Engineer: How does a binder grip a site that combines a strand edge, whose backbone offers hydrogen bonds, with greasy side chains that favor shelter from water? The target is the DNA-binding transcriptional activator DecR.

Target sequence: MDAIDKKILMLLQQDAKQNTKEIADKIGLSVSPTFERIKKLEQKQYIKNYVALLDPEKIGKSISVYCQVTLAVHSRELIDDFKQHILVLPEIMGCFHVSGNYDFLLKVAVNDMNEYQKFVIDKLSVIKGISNVQSSFVMEEIKNDFAYNL

The starting minibinder, of 72 residues: GEDEIGVTAEVPNYRLVATSGLTLILTFNMEKGITEDPENDRRFKDMMALISELDDRFKALLARRKARAAAQ

Backbone model:
Amino acid sequence: MDAIDKKILMLLQQDAKQNTKEIADKIGLSVSPTFERIKKLEQKQYIKNYVALLDPEKIGKSISVYCQVTLAVHSRELIDDFKQHILVLPEIMGCFHVSGNYDFLLKVAVNDMNEYQKFVIDKLSVIKGISNVQSSFVMEEIKNDFAYNL
Amino acid sequence: GEDEIGVTAEVPNYRLVATSGLTLILTFNMEKGITEDPENDRRFKDMMALISELDDRFKALLARRKARAAAQ
């Protein structure tokens, strides 16, 4: 990945709906080589996906919770079972196996506190091996960037 | 004053901490599961009701802080 490719990635992270001509002008190339570079970045999976970023408040996902989860024992069976349950829960937008004083960090998004209560009772509490959950409720989203600096 | 939030609530298996520093944390022990013990289920529901009330207070606190910052 060369300097021109990095420029393309930076531009696409800011606005992926700009056309190839607009990108080409900004990087100092013609349309054809710009298009070829973008296709190559997609084929090589430097660009994984194109997605829309949504405003949680406007779509009814205004409650964000970060959950620190501790398993009672660190058996491969319990870890694998936990992961399998997490993968199919749409309320969970992120799950990270972390080092430290707990095992997993979850990002949960729901419409309100009642939905969080139901999520914990119906979906989280049924997972075997969880010994402790610490729920930290997001009071303000100060910064949450998805664009990498290259 | 109205900018002060200091709540610690603790019952078996649950601990809630809320502070004026915009901290809202619920810790719960899940070794027995919430639904296996009706008393534990009720305690969880009571904690969630308190969290909902504190969320309103936190939103009001944050709004007041933003208004003061904008006026300065």
């Amino acid at each position: 990945m060369d300097a021109i490719d990095k420029k393309i990635l930076m531009l696409l992270q800011q606005d992926a709906k700009q056309n190839t001509k607009e990108i080409a002008d900004k990087i100092g190339l013609s349309v054809s080589p710009t298009f070829e570079r973008i296709k190559k970045l997609e084929q090589k999976q430097y660009i994984k996906n194109y997605v829309a970023l949504l405003d949680p408040e406007k779509i009814g996902k205004s409650i964000s919770v970060y959950c620190q989860v501790t398993l009672a024992v660190h058996s491969r069976e319990l870890i694998d079972d936990f992961k399998q349950h997490i993968l199919v829960l749409p309320e969970i937008m992120g799950c990270f196996h972390v080092s430290g004083n707990y095992d997993f960090l979850l990002k949960v998004a729901v419409n309100d506190m009642n939905e969080y209560q139901k999520f914990v009772i119906d979906k989280l509490s049924v997972i075997k091996g969880i010994s402790n959950v610490q729920s930290s409720f997001v009071m303000e989203e100060i910064k949450n960037d998805f664009a990498y600096n290259l | 004053g109205e900018d002060e939030i200091g709540v610690t609530a603790e019952v078996p298996n649950y601990r809630l901490v809320a502070t004026s520093g915009l901290t809202l944390i619920l810790t719960f022990n899940m070794e027995k599961g919430i639904t296996e013990d009706p008393e534990n289920d009720r305690r969880f529901k009571d904690m969630m009701a308190l969290i909902s009330e504190l969320d309103d207070r936190f939103k009001a606190l944050l709004a007041r802080r933003k208004a003061r910052a904008a006026a300065q």

Analyst: The binder's third strand pairs with target S131 through F137, the following loop rests near target S125, and a helix covers target M113, Q117 and their neighbors. Every structure and binding outcome here is predicted from a modeled interface, not measured. Each trial is compared with the parent, the best design so far.

Engineer: What happens with I25T and L26V in the binder's strand?

Analyst: I25 lies against target Q134, and L26 pairs its backbone with target S135. Together the mutations are expected to hurt badly. No reliable bound structure emerges, so contacts cannot explain why.

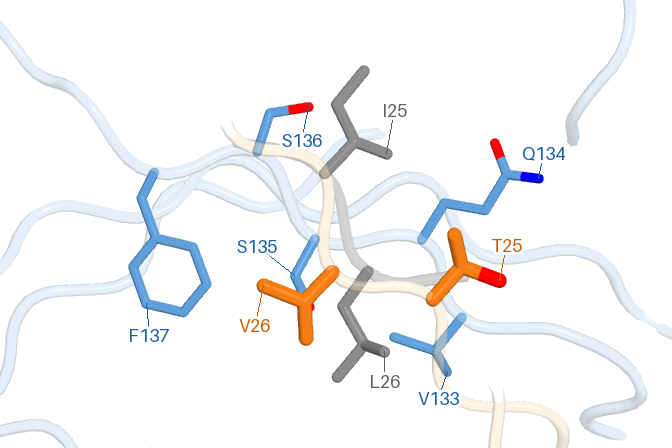
I25T and L26V beside target V133 through F137, with old side chains gray, new ones orange and target residues blue. Throughout, dashed lines are the polar contacts of just the one model drawn; a bond that most other predictions lack is treated as absent in the text.

Engineer: And T27D with K45L?

Analyst: Strand residue T27 grazes target N132, V133 and Q134, while helix residue K45 brushes target Q117 and I121. This pair is expected to hurt greatly, and the binder's placement becomes uncertain. Both mutations make it more negative, but neither can be singled out.

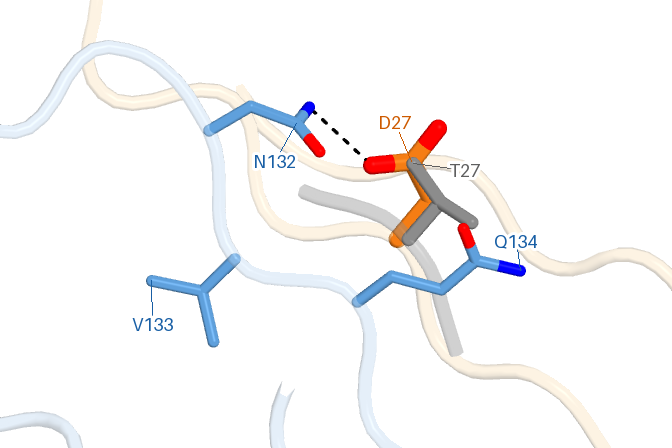
T27D beside target N132, V133 and Q134.

Engineer: What about I34T, where the loop leans on target S125?

Analyst: It is expected to hurt severely, leaving no dependable complex. Threonine is smaller and more polar, so the loop may need a hydrophobic anchor.

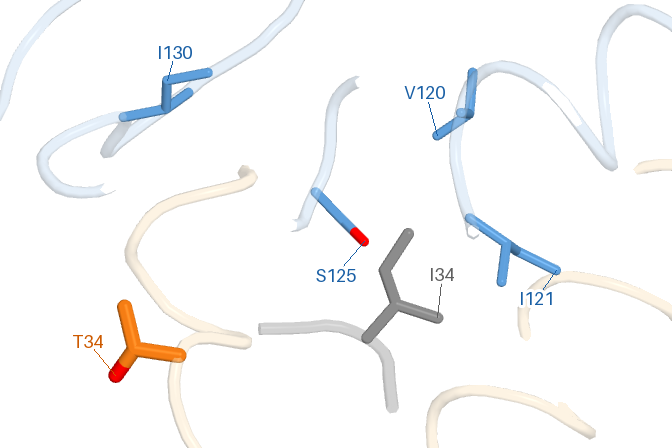
I34T laid onto the parent's pose, near target I121, S125 and I130.

Engineer: On the helix, F58 touches target M139. How does F58Y fare?

Analyst: That one hydroxyl is expected to hurt a great deal. The binding arrangement is unresolved, though added length or polarity might fit poorly beside methionine.

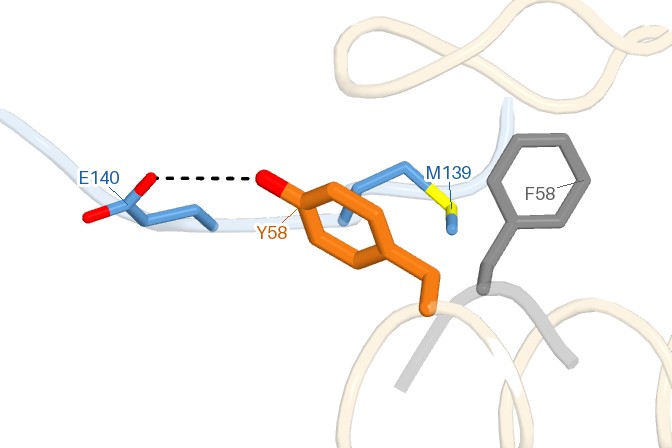
F58Y near target M139 and E140.

Engineer: And D55Y, where the helix meets target M113?

Analyst: This is expected to help, and it becomes the parent. Y55 reaches target I63, M113 and M139. Binder K59 gains packing on target M139 and a hydrogen bond to its backbone, while binder L22 loses touch with it. An aromatic ring probably suits this greasy patch better than a carboxylate.

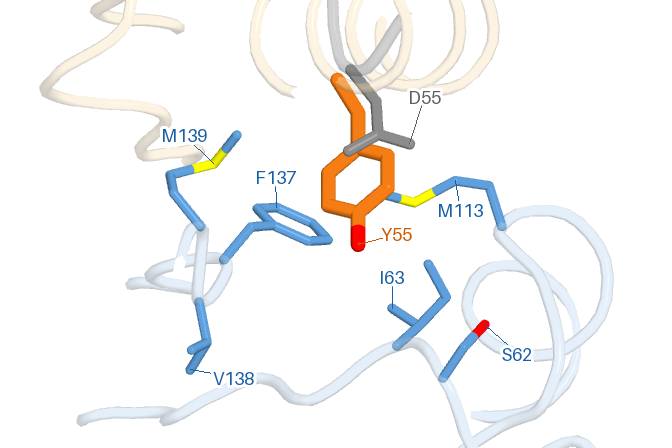
D55Y among target I63, M113 and M139.

Engineer: What does F44G do?

Analyst: In the helix, F44 covers target Q117, V120 and I121. Removing its side chain is expected to hurt. G44 only skims target Q117, likely leaving hydrophobic surface exposed, and glycine may also loosen the helix.

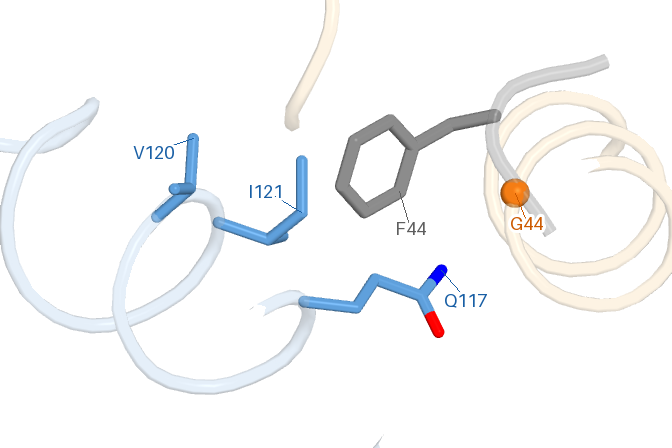
F44G opposite target Q117, V120 and I121.

Engineer: How about M30L in the loop?

Analyst: M30 nestles against target L124, S125, I130 and V133, with a backbone hydrogen bond to target S131. Little change is expected. Leucine keeps all but the L124 contact, apparently filling the space adequately. The parent retains methionine.

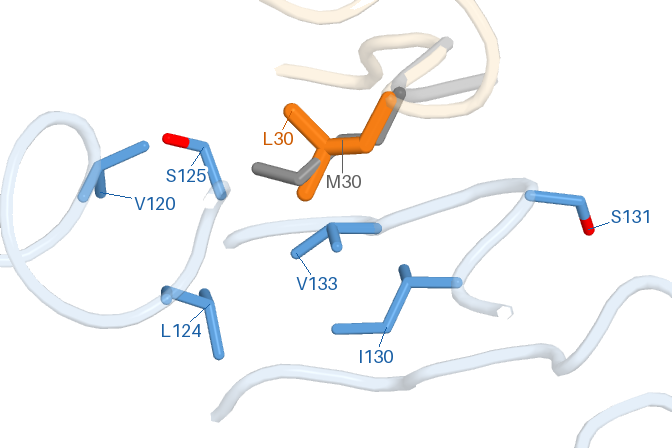
M30L among target L124, S125, I130 and V133.

Engineer: And F28R in the strand?

Analyst: F28 touches target V120, and its backbone hydrogen-bonds to target N132 and V133. The mutation is expected neither to help nor to hurt, and is not kept. R28 preserves the backbone bonds and trades the packing for a hydrogen bond to target S125, while binder T27 gains one to target Q134. The polar gains may offset the lost ring.

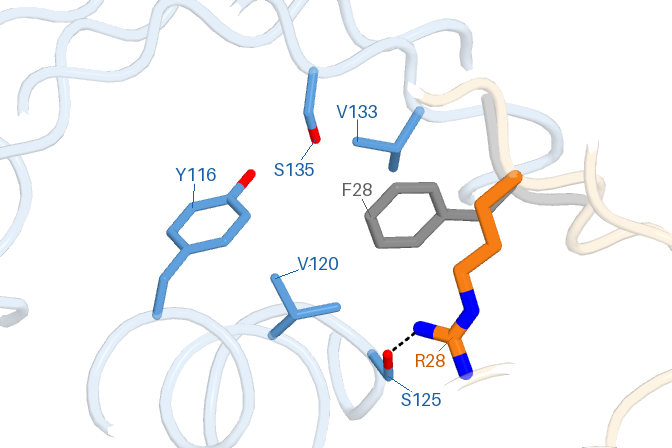
F28R near target V120, S125 and V133.

Engineer: Helix residue K59 lies on target M139 and bonds to its backbone. What of K59I?

Analyst: Predicted binding stays about level, so lysine remains. I59 loses the hydrogen bond but keeps the packing, suggesting that the bond is dispensable.

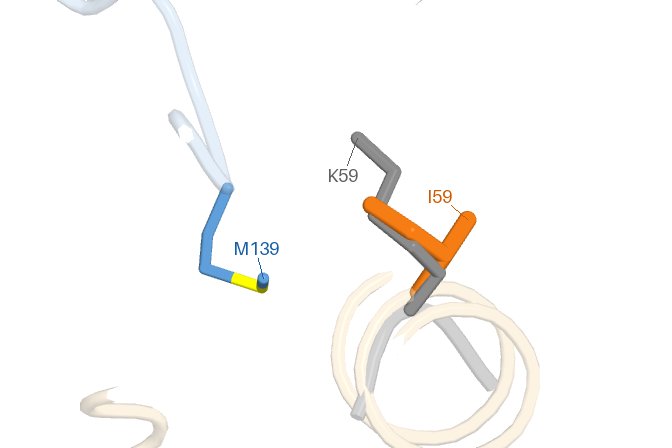
K59I beside target M139.

Engineer: Strand residue L24 meets target F137 through both backbone and side chain. Does L24M matter?

Analyst: It is expected to make little difference, and leucine stays. Methionine preserves both interactions, plausibly because it is similarly sized and greasy.

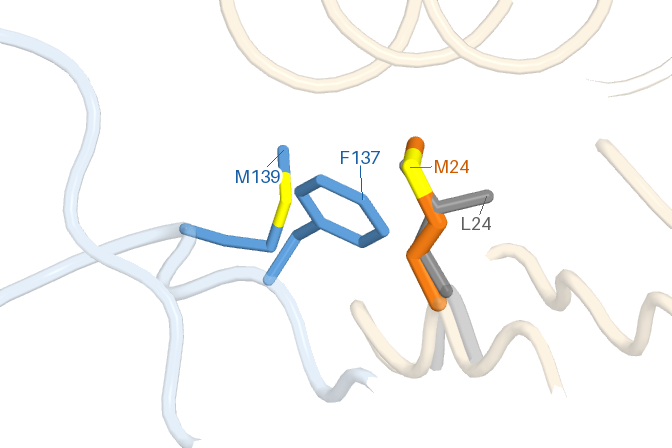
L24M near target F137 and M139.

Engineer: What about E31Y together with Y55W?

Analyst: Loop residue E31 touches target S131, and Y55 covers target I63, M113 and M139. The expected effect is neutral, so neither is adopted. Y31 moves to target N132, and W55 adds target F137 and V138. The strand pairing also shifts: binder L24 and I25 lose contacts, L26 meets target F137 and M139, and F28 pairs with target S135. Gains and losses may cancel.

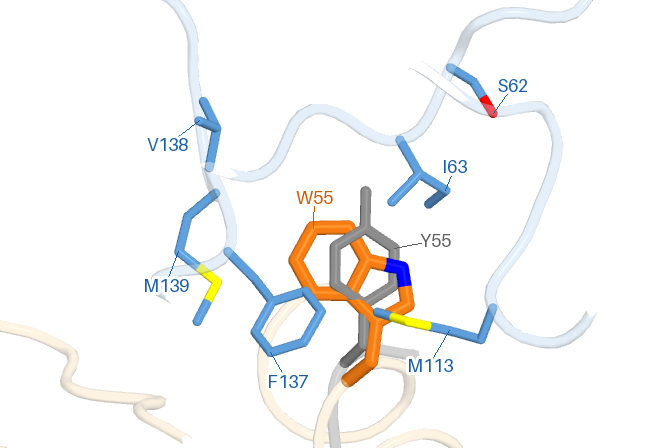
Y55W among target I63, M113, F137, V138 and M139.

Engineer: And F44M with M48D, both in the helix?

Analyst: F44 sits on target Q117, V120 and I121, and M48 on target Y116 and Q117. The combination is expected to hurt sharply, with no trustworthy docking. Burying an aspartate could be costly, though its effect is not separated from that of the lost ring.

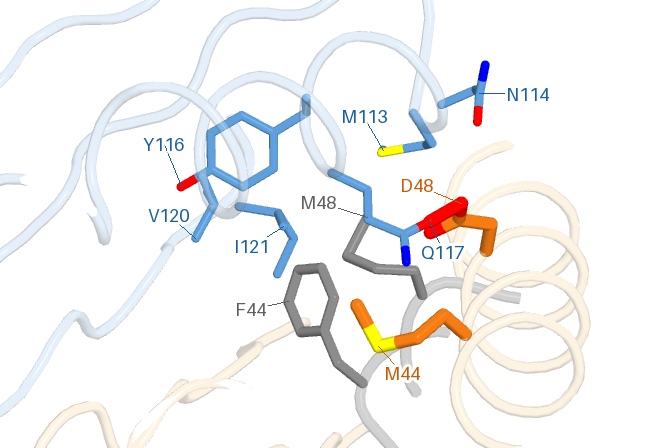
F44M and M48D opposite target Y116, Q117, V120 and I121.

Engineer: What does F28T do at the strand position that touches target V120 and bonds to target N132 and V133?

Analyst: It is expected to help greatly and joins Y55 in the parent. T28 keeps only the backbone pairing with target V133, while binder K45 settles against target Q117. Contacts alone hardly explain the gain. Since arginine is also tolerated, the ring seems unnecessary, and a small, beta-branched residue may favor the strand and ease the fit.

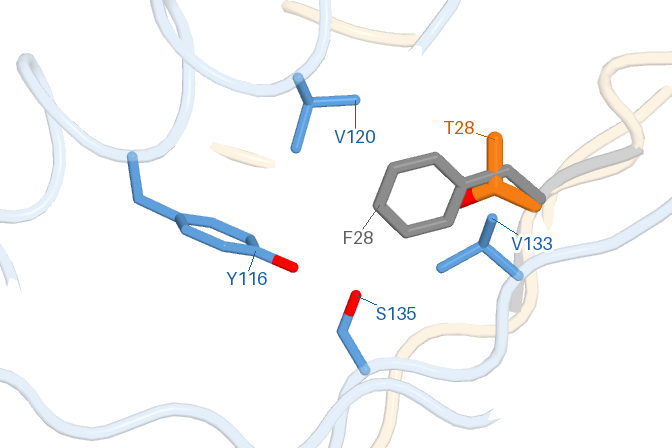
F28T near target Y116, V120, V133 and S135.

Engineer: Helix residue I51 rests on target M113 and F137. How does I51Q fare?

Analyst: Glutamine is expected to hurt badly, although it touches the same residues. Binder M48 loses target M113 and binder I25 loses target S136, while binder Y55 and K66 gain target F137 and E140, respectively. The likely cost is a polar amide in a hydrophobic spot.

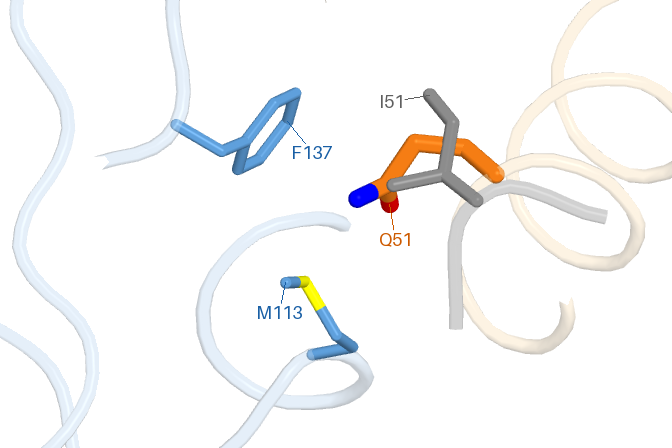
I51Q against target M113 and F137.

Engineer: And M48F, where methionine spans target M113, Y116 and Q117?

Analyst: This trial is expected to hurt. F48 keeps target Y116 and Q117 but misses M113, and binder K45 comes off target Q117. A flexible chain probably follows this surface better than a rigid ring.

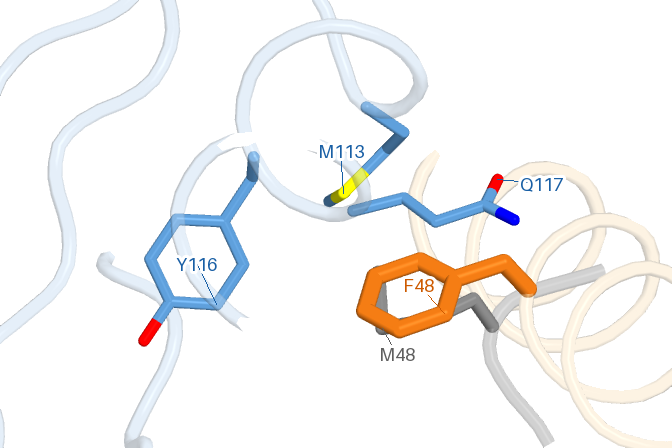
M48F against target M113, Y116 and Q117.

Engineer: What about I25T with F58L?

Analyst: I25 now touches target Q134 and S136, and F58 touches target M139. The pair is expected to help substantially, and both enter the parent. T25 keeps target S136, L58 keeps target M139, and binder T27 gains a hydrogen bond to target Q134. Threonine may suit its polar neighbors, and leucine may fit more compactly, but the credit is shared. I25T also appears in the unfavorable pair with L26V, so context or the accompanying mutation seems to matter.

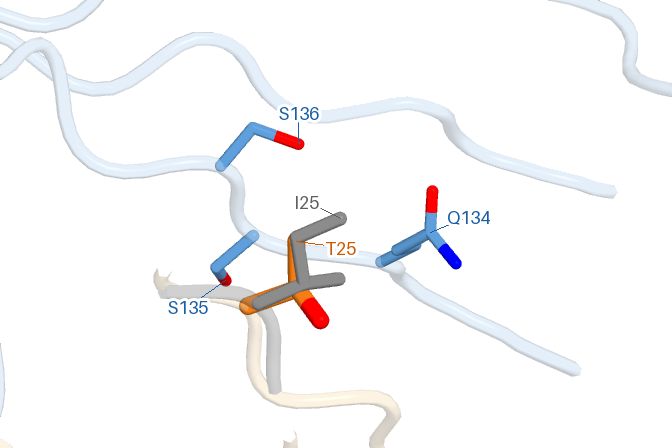
I25T beside target Q134, S135 and S136.

Engineer: How do T27L and F44N fare together?

Analyst: T27 bonds to target Q134, and F44 covers target Q117, V120 and I121. Replacing both is expected to hurt heavily. L27 lies against target N132 and Q134 without the bond, and N44 scarcely reaches target Q117. Binder L22, I34 and K45 lose packing, though binder E31 gains backbone pairing with target S131. Given F44G, the missing ring probably contributes.

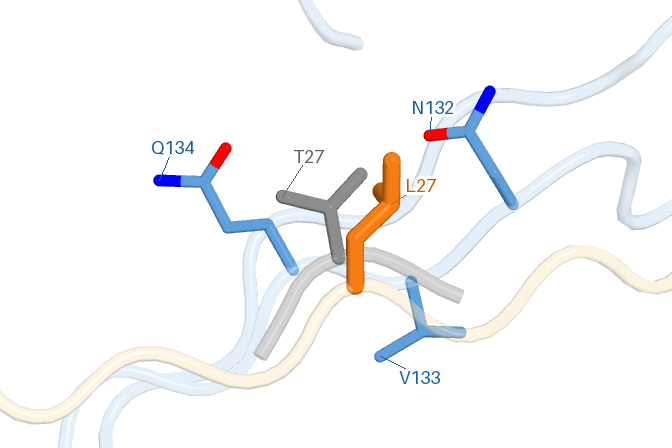
T27L beside target N132, V133 and Q134.

Engineer: And L24F with K59R?

Analyst: L24 pairs with and leans on target F137, while K59 touches target M139 and bonds to its backbone. These mutations are expected to hurt severely. F24 adds target M139, and R59 still touches it but swaps the hydrogen bond for a salt bridge to target E57. Binder L22 loses target M139, and binder T27 loses its bond to target Q134. Crowding by the larger side chains is possible, but neither is isolated.

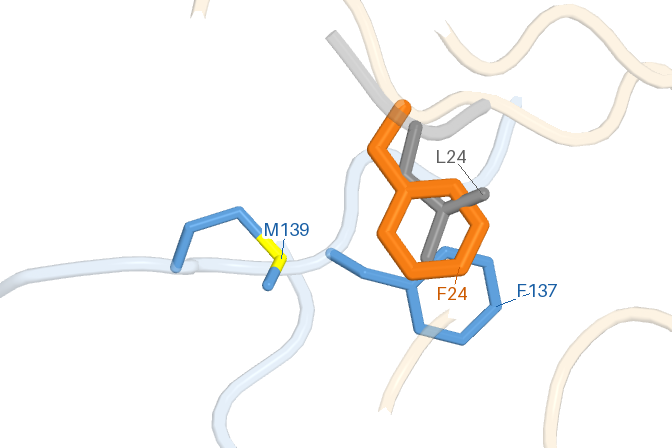
L24F near target F137 and M139.

Engineer: What does T27S do at the position bonded to target Q134?

Analyst: No real change is expected, and threonine stays. S27 bonds to target N132 instead, so a small hydroxyl residue apparently can use either partner.

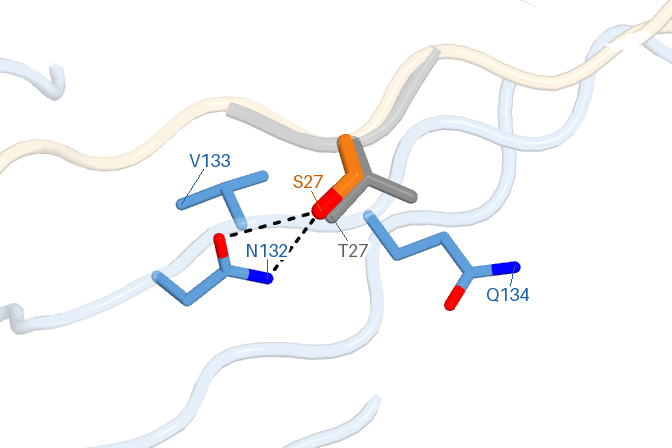
T27S beside target N132, V133 and Q134.

Engineer: Which variant ranks highest overall?

Analyst: The one carrying I25T, F28T, D55Y and F58L. It is predicted to bind far better than the start, with a confidently modeled interface.

Its sequence: GEDEIGVTAEVPNYRLVATSGLTLTLTTNMEKGITEDPENDRRFKDMMALISELYDRLKALLARRKARAAAQ

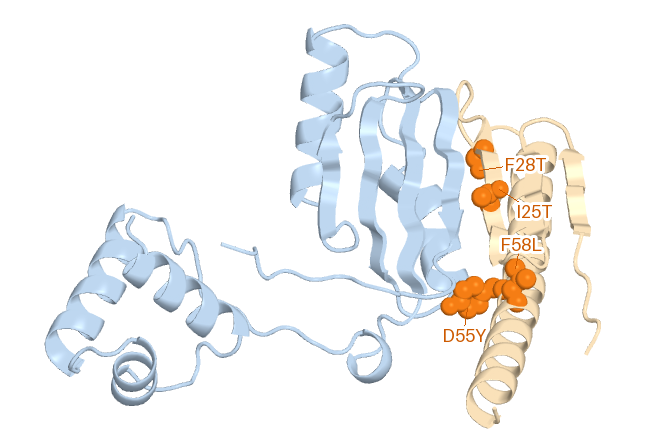
The final complex, with the target pale blue, the binder pale orange, and I25T, F28T, D55Y and F58L as orange spheres.

Engineer: So what does this target want from a binder?

Analyst: The predictions favor backbone pairing from binder positions 24, 26, 28 and 30 to target F137, S135, V133 and S131. Along that strand they favor threonine at 28, a small hydroxyl residue at 27, and leucine or methionine at 24. Threonine at 25 does well together with leucine at 58. In the loop, they favor methionine or leucine at 30 and isoleucine at 34.

On the helix, they favor fitted hydrophobic cover: phenylalanine at 44 over target V120 and I121, flexible methionine at 48, isoleucine at 51, and an aromatic at 55 spanning target I63, M113 and M139. They disfavor polar replacements at 34 and 51, stripping the side chain from 44, a rigid ring at 48, and tyrosine at 58.